User: The target is a protein containing a helix-turn-helix (HTH) domain, and this sequence may cover just one domain: MKTQNDLLGVLSRHIGRERAAGAAALARELGIDTRQLRKLVSELRLEGIAVCAHPRDGYYIAETVEELEETCQFLHARSMHALTLESRLRKIPLSDLIGQLHLRT

The site spans helices, a strand and a loop, mixing positively charged side chains with nonpolar patches. The starting design is an 87-residue minibinder: GLELARQLNRIIGRAYRRFDRAWEAYAARARQGEANPRVEELLMNIFFGIMELDPLLWLLFPELQPEIEASGENEKDAAEDAAEEAQ

Co-folded model of the target and the binder:
């Protein structure tokens, strides 16, 4: 069974967007399918490893702040969209909803 | 309950395979100079949405985790998907 550490070992050769590798190639090297590959990517990201993906380039580990920011911008936009929807359904301003989340911590 | 969840797991697996084929086809076209930022944005949004399906399935039906991990090794499912696309 391949783990996220096995994927990290492979991705160590793919640091930076110009060294990205396609999903099919990574999956073949690991002997897994792409669904399992995406599972391992998700696990690495939860551990704080900056695994990026882009349709043009494939998978890579972020080498620069700009590369990391591209991935984080997508995550941020999706999170804010969900919070905006929740604020609309609850009929409270988004700023109030976000403030309530902070108070719960 | 569990039988419906197994059907949904197969649906999710099929969606992953079809999306991955589209992703790779786009990558090839983009390398040939046919890049399209609107298509890339759509692909990225689909990618992020799909990535959350398996964690949600495991959260709601943890007993399916072995089936999810094995689904990509099921060549019959992949062959069925290819045959359907060829129709």
């Amino acid at each position: 069974m391949k783990t996220q550490n096995d994927l990290l070992g492979v991705l160590s050769r793919h640091i930076g967007r110009e060294r990205a590798a396609g999903a099919a190639a990574l999956a073949r090297e690991l002997g897994i399918d792409t669904r399992q590959l995406r599972k391992l990517v998700s696990e690495l990201r939860l551990e704080g490893i900056a695994v990026c993906a882009h349709p043009r380039d494939g998978y890579y580990i972020a080498e620069t702040v700009e590369e990391l920011e591209e991935t984080c911008q997508f995550l941020h936009a999706r999170s804010m969209h969900a919070l905006t929807l929740e604020s609309r359904l609850r009929k409270i301003p988004l700023s109030d909803l976000i403030g309530q989340l902070h108070l719960r911590t | 309950g569990l039988e419906l969840a197994r059907q949904l797991n197969r649906i999710i697996g099929r969606a992953y395979r079809r999306f991955d084929r589209a992703w790779e086809a786009y990558a090839a076209r983009a390398r040939q100079g046919e890049a399209n930022p609107r298509v890339e944005e759509l692909l990225m949004n689909i990618f992020f949405g799909i990535m959350e399906l398996d964690p949600l399935l495991w959260l709601l039906f943890p007993e399916l985790q072995p089936e999810i991990e094995a689904s990509g090794e099921n060549e019959k499912d992949a062959a069925e998907d290819a045959a359907e696309e060829a129709q």

How are changes to it judged?

Reply: Each trial is compared with the parent sequence, the best design so far. All structures and binding outcomes here come from computation, not from experiment.

User: What do the binder changes F48V and L59E do?

Reply: They come out far ahead in the prediction and enter the parent sequence. On binder helix 2, V48 rests against target F74, L75 and R78, as the phenylalanine did, while position 59 has no lasting contact either way. Binder N45 gains a hydrogen bond to target R78, though binder E69 loses its salt bridge to target K39. The smaller side chain may fit better, but neither change is tested alone.

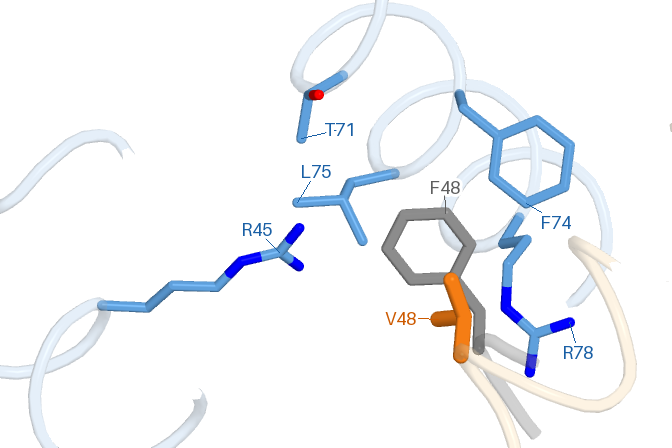
Binder F48V near target R45, T71, F74, L75 and R78, with the old side chain gray, the new one orange and target residues blue. Only one of the repeated predictions is pictured each time, with dashes for its possible hydrogen bonds; the text counts only contacts that most of the models share.

User: What about W23E with V48A?

Reply: This pair comes out ahead in the prediction and is kept. On helix 1, W23 lay against target A53, H54 and P55; E23 still touches P55 and forms a salt bridge with target R38. A48 retains target F74 and R78 but leaves L75. The gain could reflect charge pairing, reduced bulk or both.

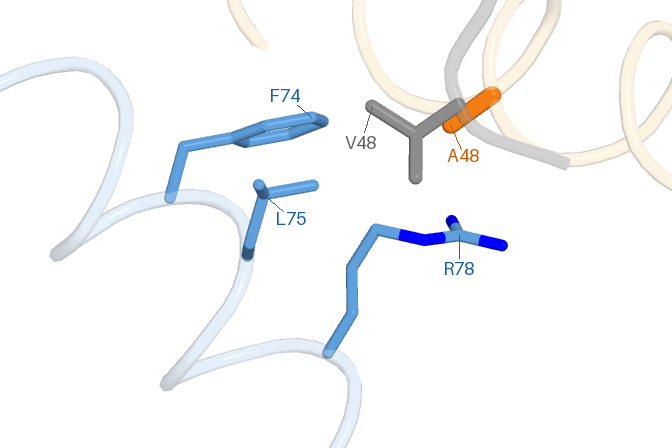
Binder V48A beside target F74, L75 and R78.

User: How do M44W and M51Y fare?

Reply: The prediction puts them far behind. On helix 2, W44 keeps the methionine's contacts with target P55 and F74. Y51 still meets target R38 and V41, adding S42 and a hydrogen bond to Y59. However, binder E40 loses its hydrogen bond to target H54, so the larger rings may shift the helix.

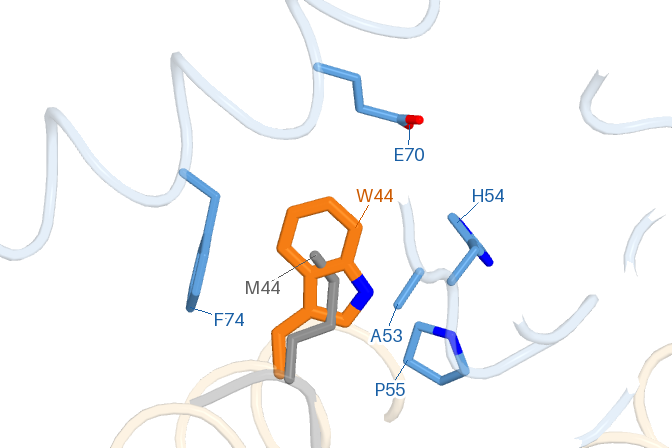
Binder M44W among target A53, H54, P55, E70 and F74.

User: And D20T with F47W?

Reply: That trial comes out far behind in the prediction. On helix 1, D20 made a hydrogen bond to target T34 and a salt bridge to R38, whereas neutral threonine only grazes T34. The ring at binder position 47 leaves R38 for target R45, A53 and Y59. Both changes withdraw a partner from R38, a plausible cost.

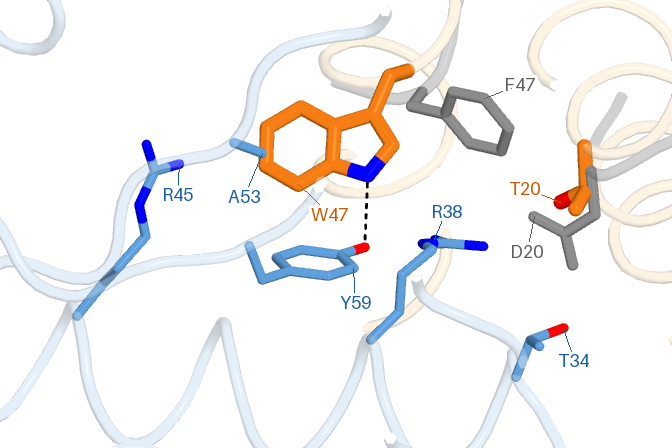
Binder F47W and D20T with target T34, R38, R45, A53 and Y59.

User: What happens with N9Q and N45D?

Reply: They fall far behind in the prediction. On helix 1, Q9 keeps a backbone hydrogen bond with target R35 but loses the asparagine's other bond to it. D45 forms a salt bridge with target R78 and gives up packing against F74. The new charge pair apparently does not make up for the losses.

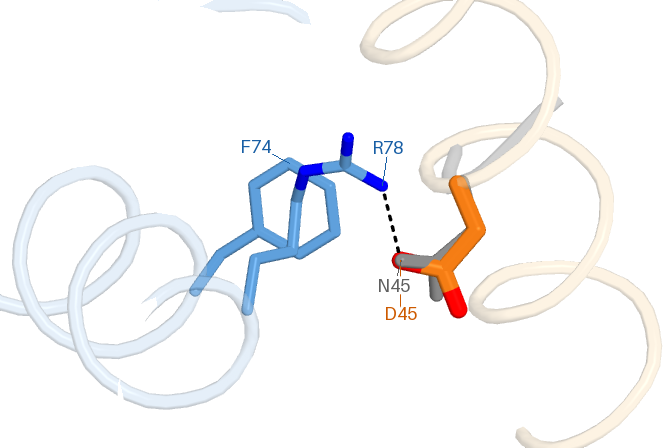
Binder N45D beside target F74 and R78.

User: Where do G13D and W58E land?

Reply: Far behind the parent sequence in the prediction. G13 only brushed target R35, and D13 forms a salt bridge with it. E58 replaces the tryptophan's packing against target K39 with another salt bridge. Yet binder N9 loses its backbone bond to R35, and contacts with target P55 and R56 are lost, suggesting a shifted fit.

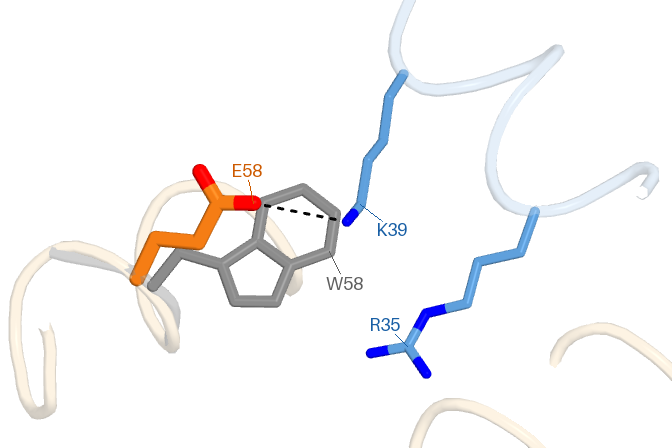
Binder W58E near target R35 and K39.

User: How about A27E and E52W?

Reply: These come out far behind, with no reliable predicted placement of the binder. In the parent sequence, A27 on helix 1 sits against target R56, and E52 on helix 2 forms a salt bridge with target R78. Crowding or the removal of that charge could be responsible, but the new contacts are unknown.

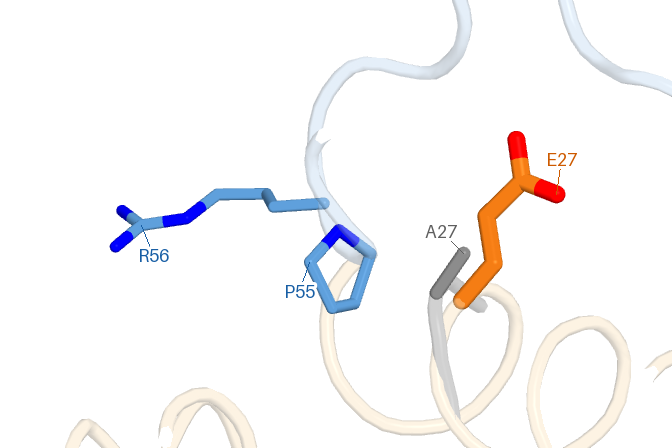
Binder A27E near target P55 and R56.

User: What does N74A do alone?

Reply: It comes out about level in the prediction and is not adopted. Alanine removes a hydrogen bond from binder helix 4 to target D33, so that bond seems to contribute little.

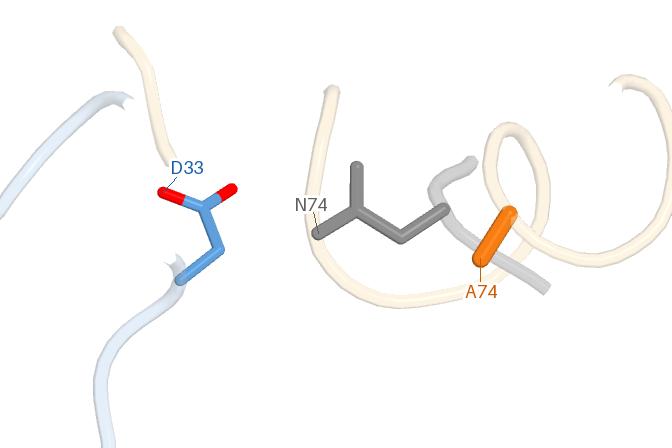
Binder N74A beside target D33.

User: And D20Q together with E23M?

Reply: The prediction leaves them far behind, without a trustworthy bound arrangement. Both original acids formed salt bridges with target R38, and both replacements are neutral. This suggests that negative charge matters here, without separating the two positions.

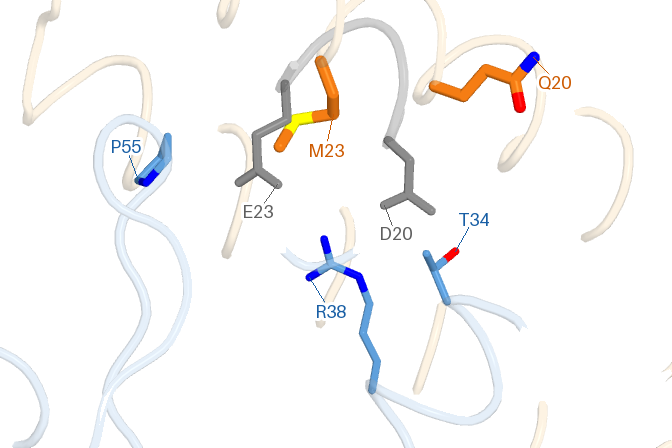
Binder D20Q and E23M laid onto the earlier design's pose, with target T34, R38 and P55.

User: What comes of G49I and M51Q?

Reply: This helix 2 pair ends up far behind in the prediction. Position 49 hardly reaches target R78 as either residue. M51 packed against target R38 and V41, while the more polar glutamine only skims R38 and S42. Lost nonpolar packing is a possible cause.

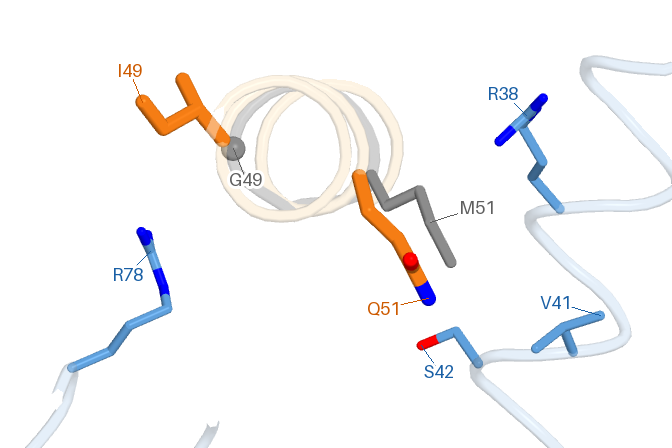
Binder M51Q and G49I with target R38, V41, S42 and R78.

User: What about E52K and I68S?

Reply: They come out far behind in the prediction. Lysine replaces the salt bridge to target R78 with a nearby positive charge, which probably repels it. Position 68, on helix 3, has no stable target contact before or after, though serine could affect the binder's own fold.

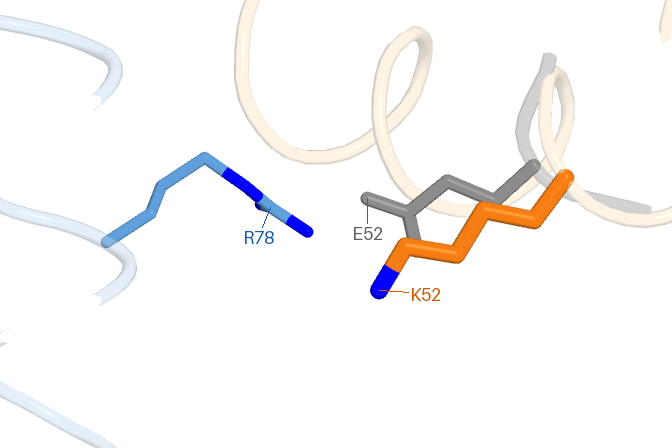
Binder E52K beside target R78.

User: How does A30R do with M51Q?

Reply: In the prediction, it comes out far behind. On helix 1, R30 keeps the alanine's contact with target R56 and adds a hydrogen bond to its backbone, but binder A27 loses R56. Q51 leaves target R38 and V41 and merely grazes R45. Both trials containing M51Q lose packing there, although neither isolates it.

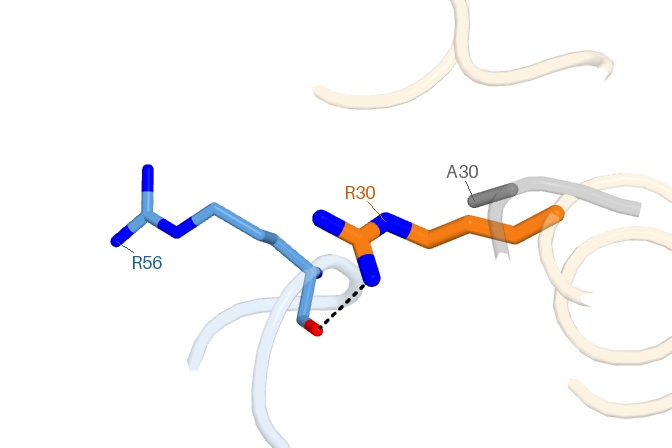
Binder A30R beside target R56.

User: And D81E by itself?

Reply: It comes out ahead in the prediction and joins the parent sequence. This helix 4 change lengthens the side chain while keeping its charge. Neither residue has a lasting target contact, and binder W58 stops packing against target K39. The contacts do not explain the gain.

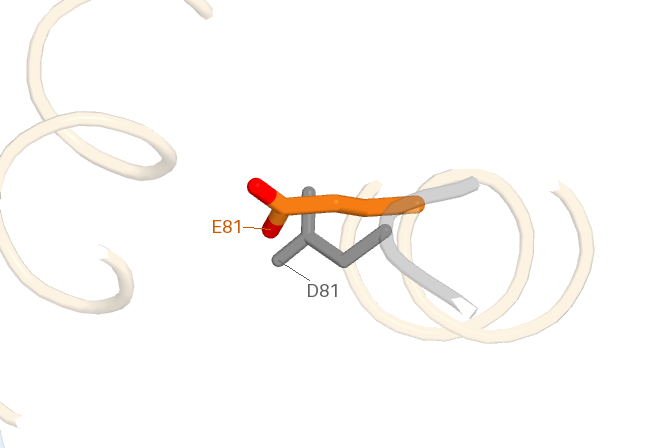
Binder D81E, with the old binder laid onto the new pose and no target residue close enough to draw.

User: What do E40F and A48S do?

Reply: They put the design far behind in the prediction. F40 still touches target H54 and P55 and reaches F74, but cannot make the glutamate's hydrogen bond to H54. Polar S48 keeps target R78 and loses F74, while binder N45 loses its contacts with both. The added ring seems not to repay those losses.

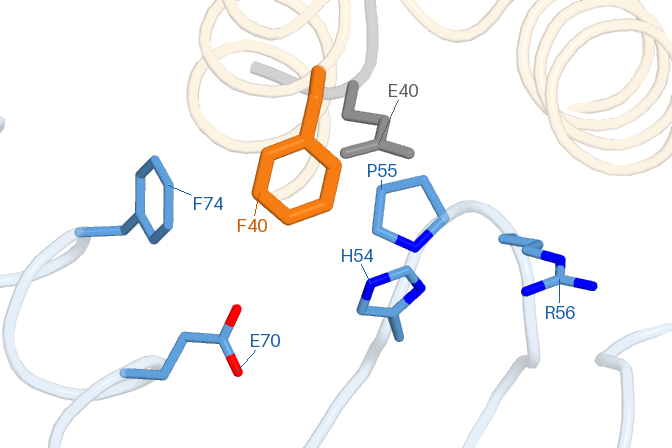
Binder E40F among target H54, P55, R56, E70 and F74.

User: How do A35E and E67L compare?

Reply: They come out far behind in the prediction. Binder position 35, in a loop, goes from no stable contact to a salt bridge with target R56, and position 67 on helix 3 stays uninvolved. Binder N9 loses its backbone bond to target R35, but the contacts offer no clear reason for so large a drop.

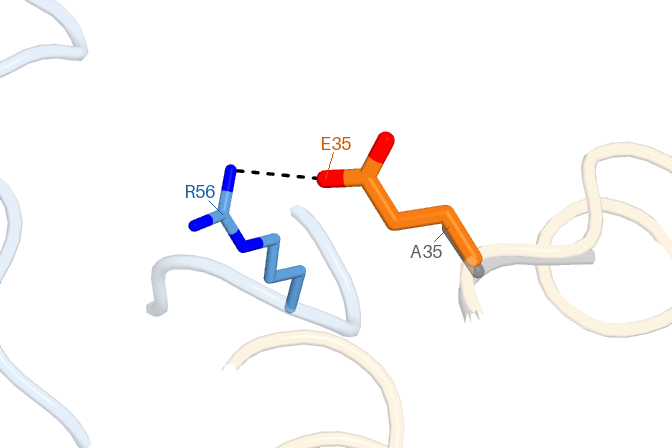
Binder A35E beside target R56.

User: What about M44Y and F47D?

Reply: The prediction places this trial far behind. Y44 keeps target P55 and F74 and adds A53, while D47 trades aromatic packing against target R38 for a salt bridge. As in the M44W trial, binder E40 loses its hydrogen bond to target H54, hinting that a ring at 44 disturbs its neighbor.

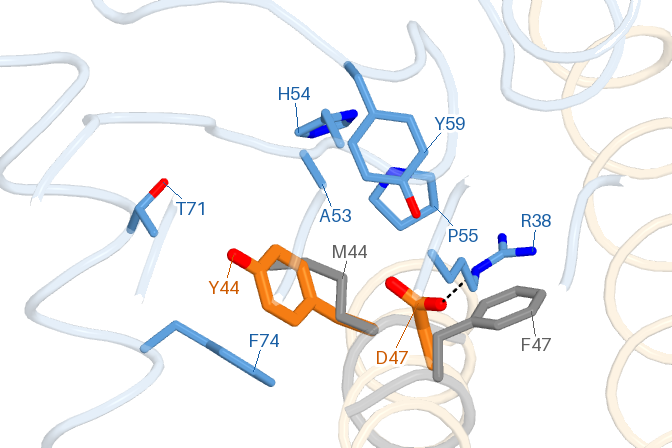
Binder M44Y and F47D with target residues including R38, A53, H54, P55 and F74.

User: And N9M with Y26F?

Reply: Together they come out far behind in the prediction. F26 lacks the tyrosine's hydroxyl but still lies against target P55 and R56. M9 keeps only the backbone bond to target R35, and binder I12 and Y16 lose packing against target R35 and R38, respectively. Glutamine also lost the other hydrogen bond, so asparagine's length and polarity may both matter.

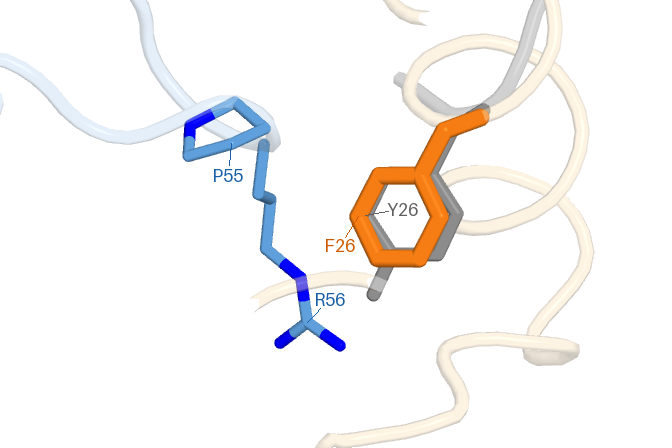
Binder Y26F beside target P55 and R56.

User: Which design is best overall?

Reply: The one carrying W23E, F48A, L59E and D81E, which comes out far ahead of the start and has a confidently predicted interface: GLELARQLNRIIGRAYRRFDRAEEAYAARARQGEANPRVEELLMNIFAGIMELDPLLWELFPELQPEIEASGENEKDAAEEAAEEAQ

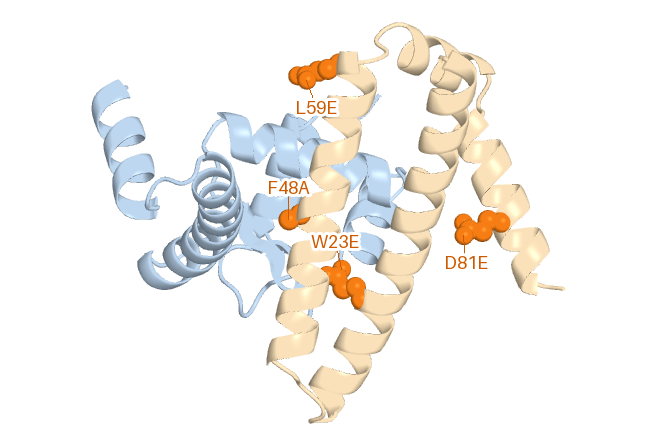
The whole final complex, with the target pale blue, the binder pale orange and side chains that differ from the start as orange spheres.

User: What does this target want from a binder?

Reply: The predictions favor well-placed acids facing its arginines: binder D20 and E23 at target R38, and binder E52 at target R78. Binder D54 also pairs with target R35, though no trial varies it. They favor keeping the hydrogen bonds from binder N9, E40 and N45 to target R35, H54 and R78, respectively.

For packing, they favor a small nonpolar residue at binder 48 against target F74 and R78, and flexible methionines at 44, against target P55 and F74, and at 51, against target R38 and V41. Binder F47 covers target R38, while binder Y26, A27 and A30 line the target loop around R56.

They disfavor designs with rings at binder 44 or 51, glutamine at 51, or the key acids neutralized or reversed. Extra salt bridges alone do not ensure better predicted binding. Since most changes come in pairs, these preferences for individual positions remain inferences.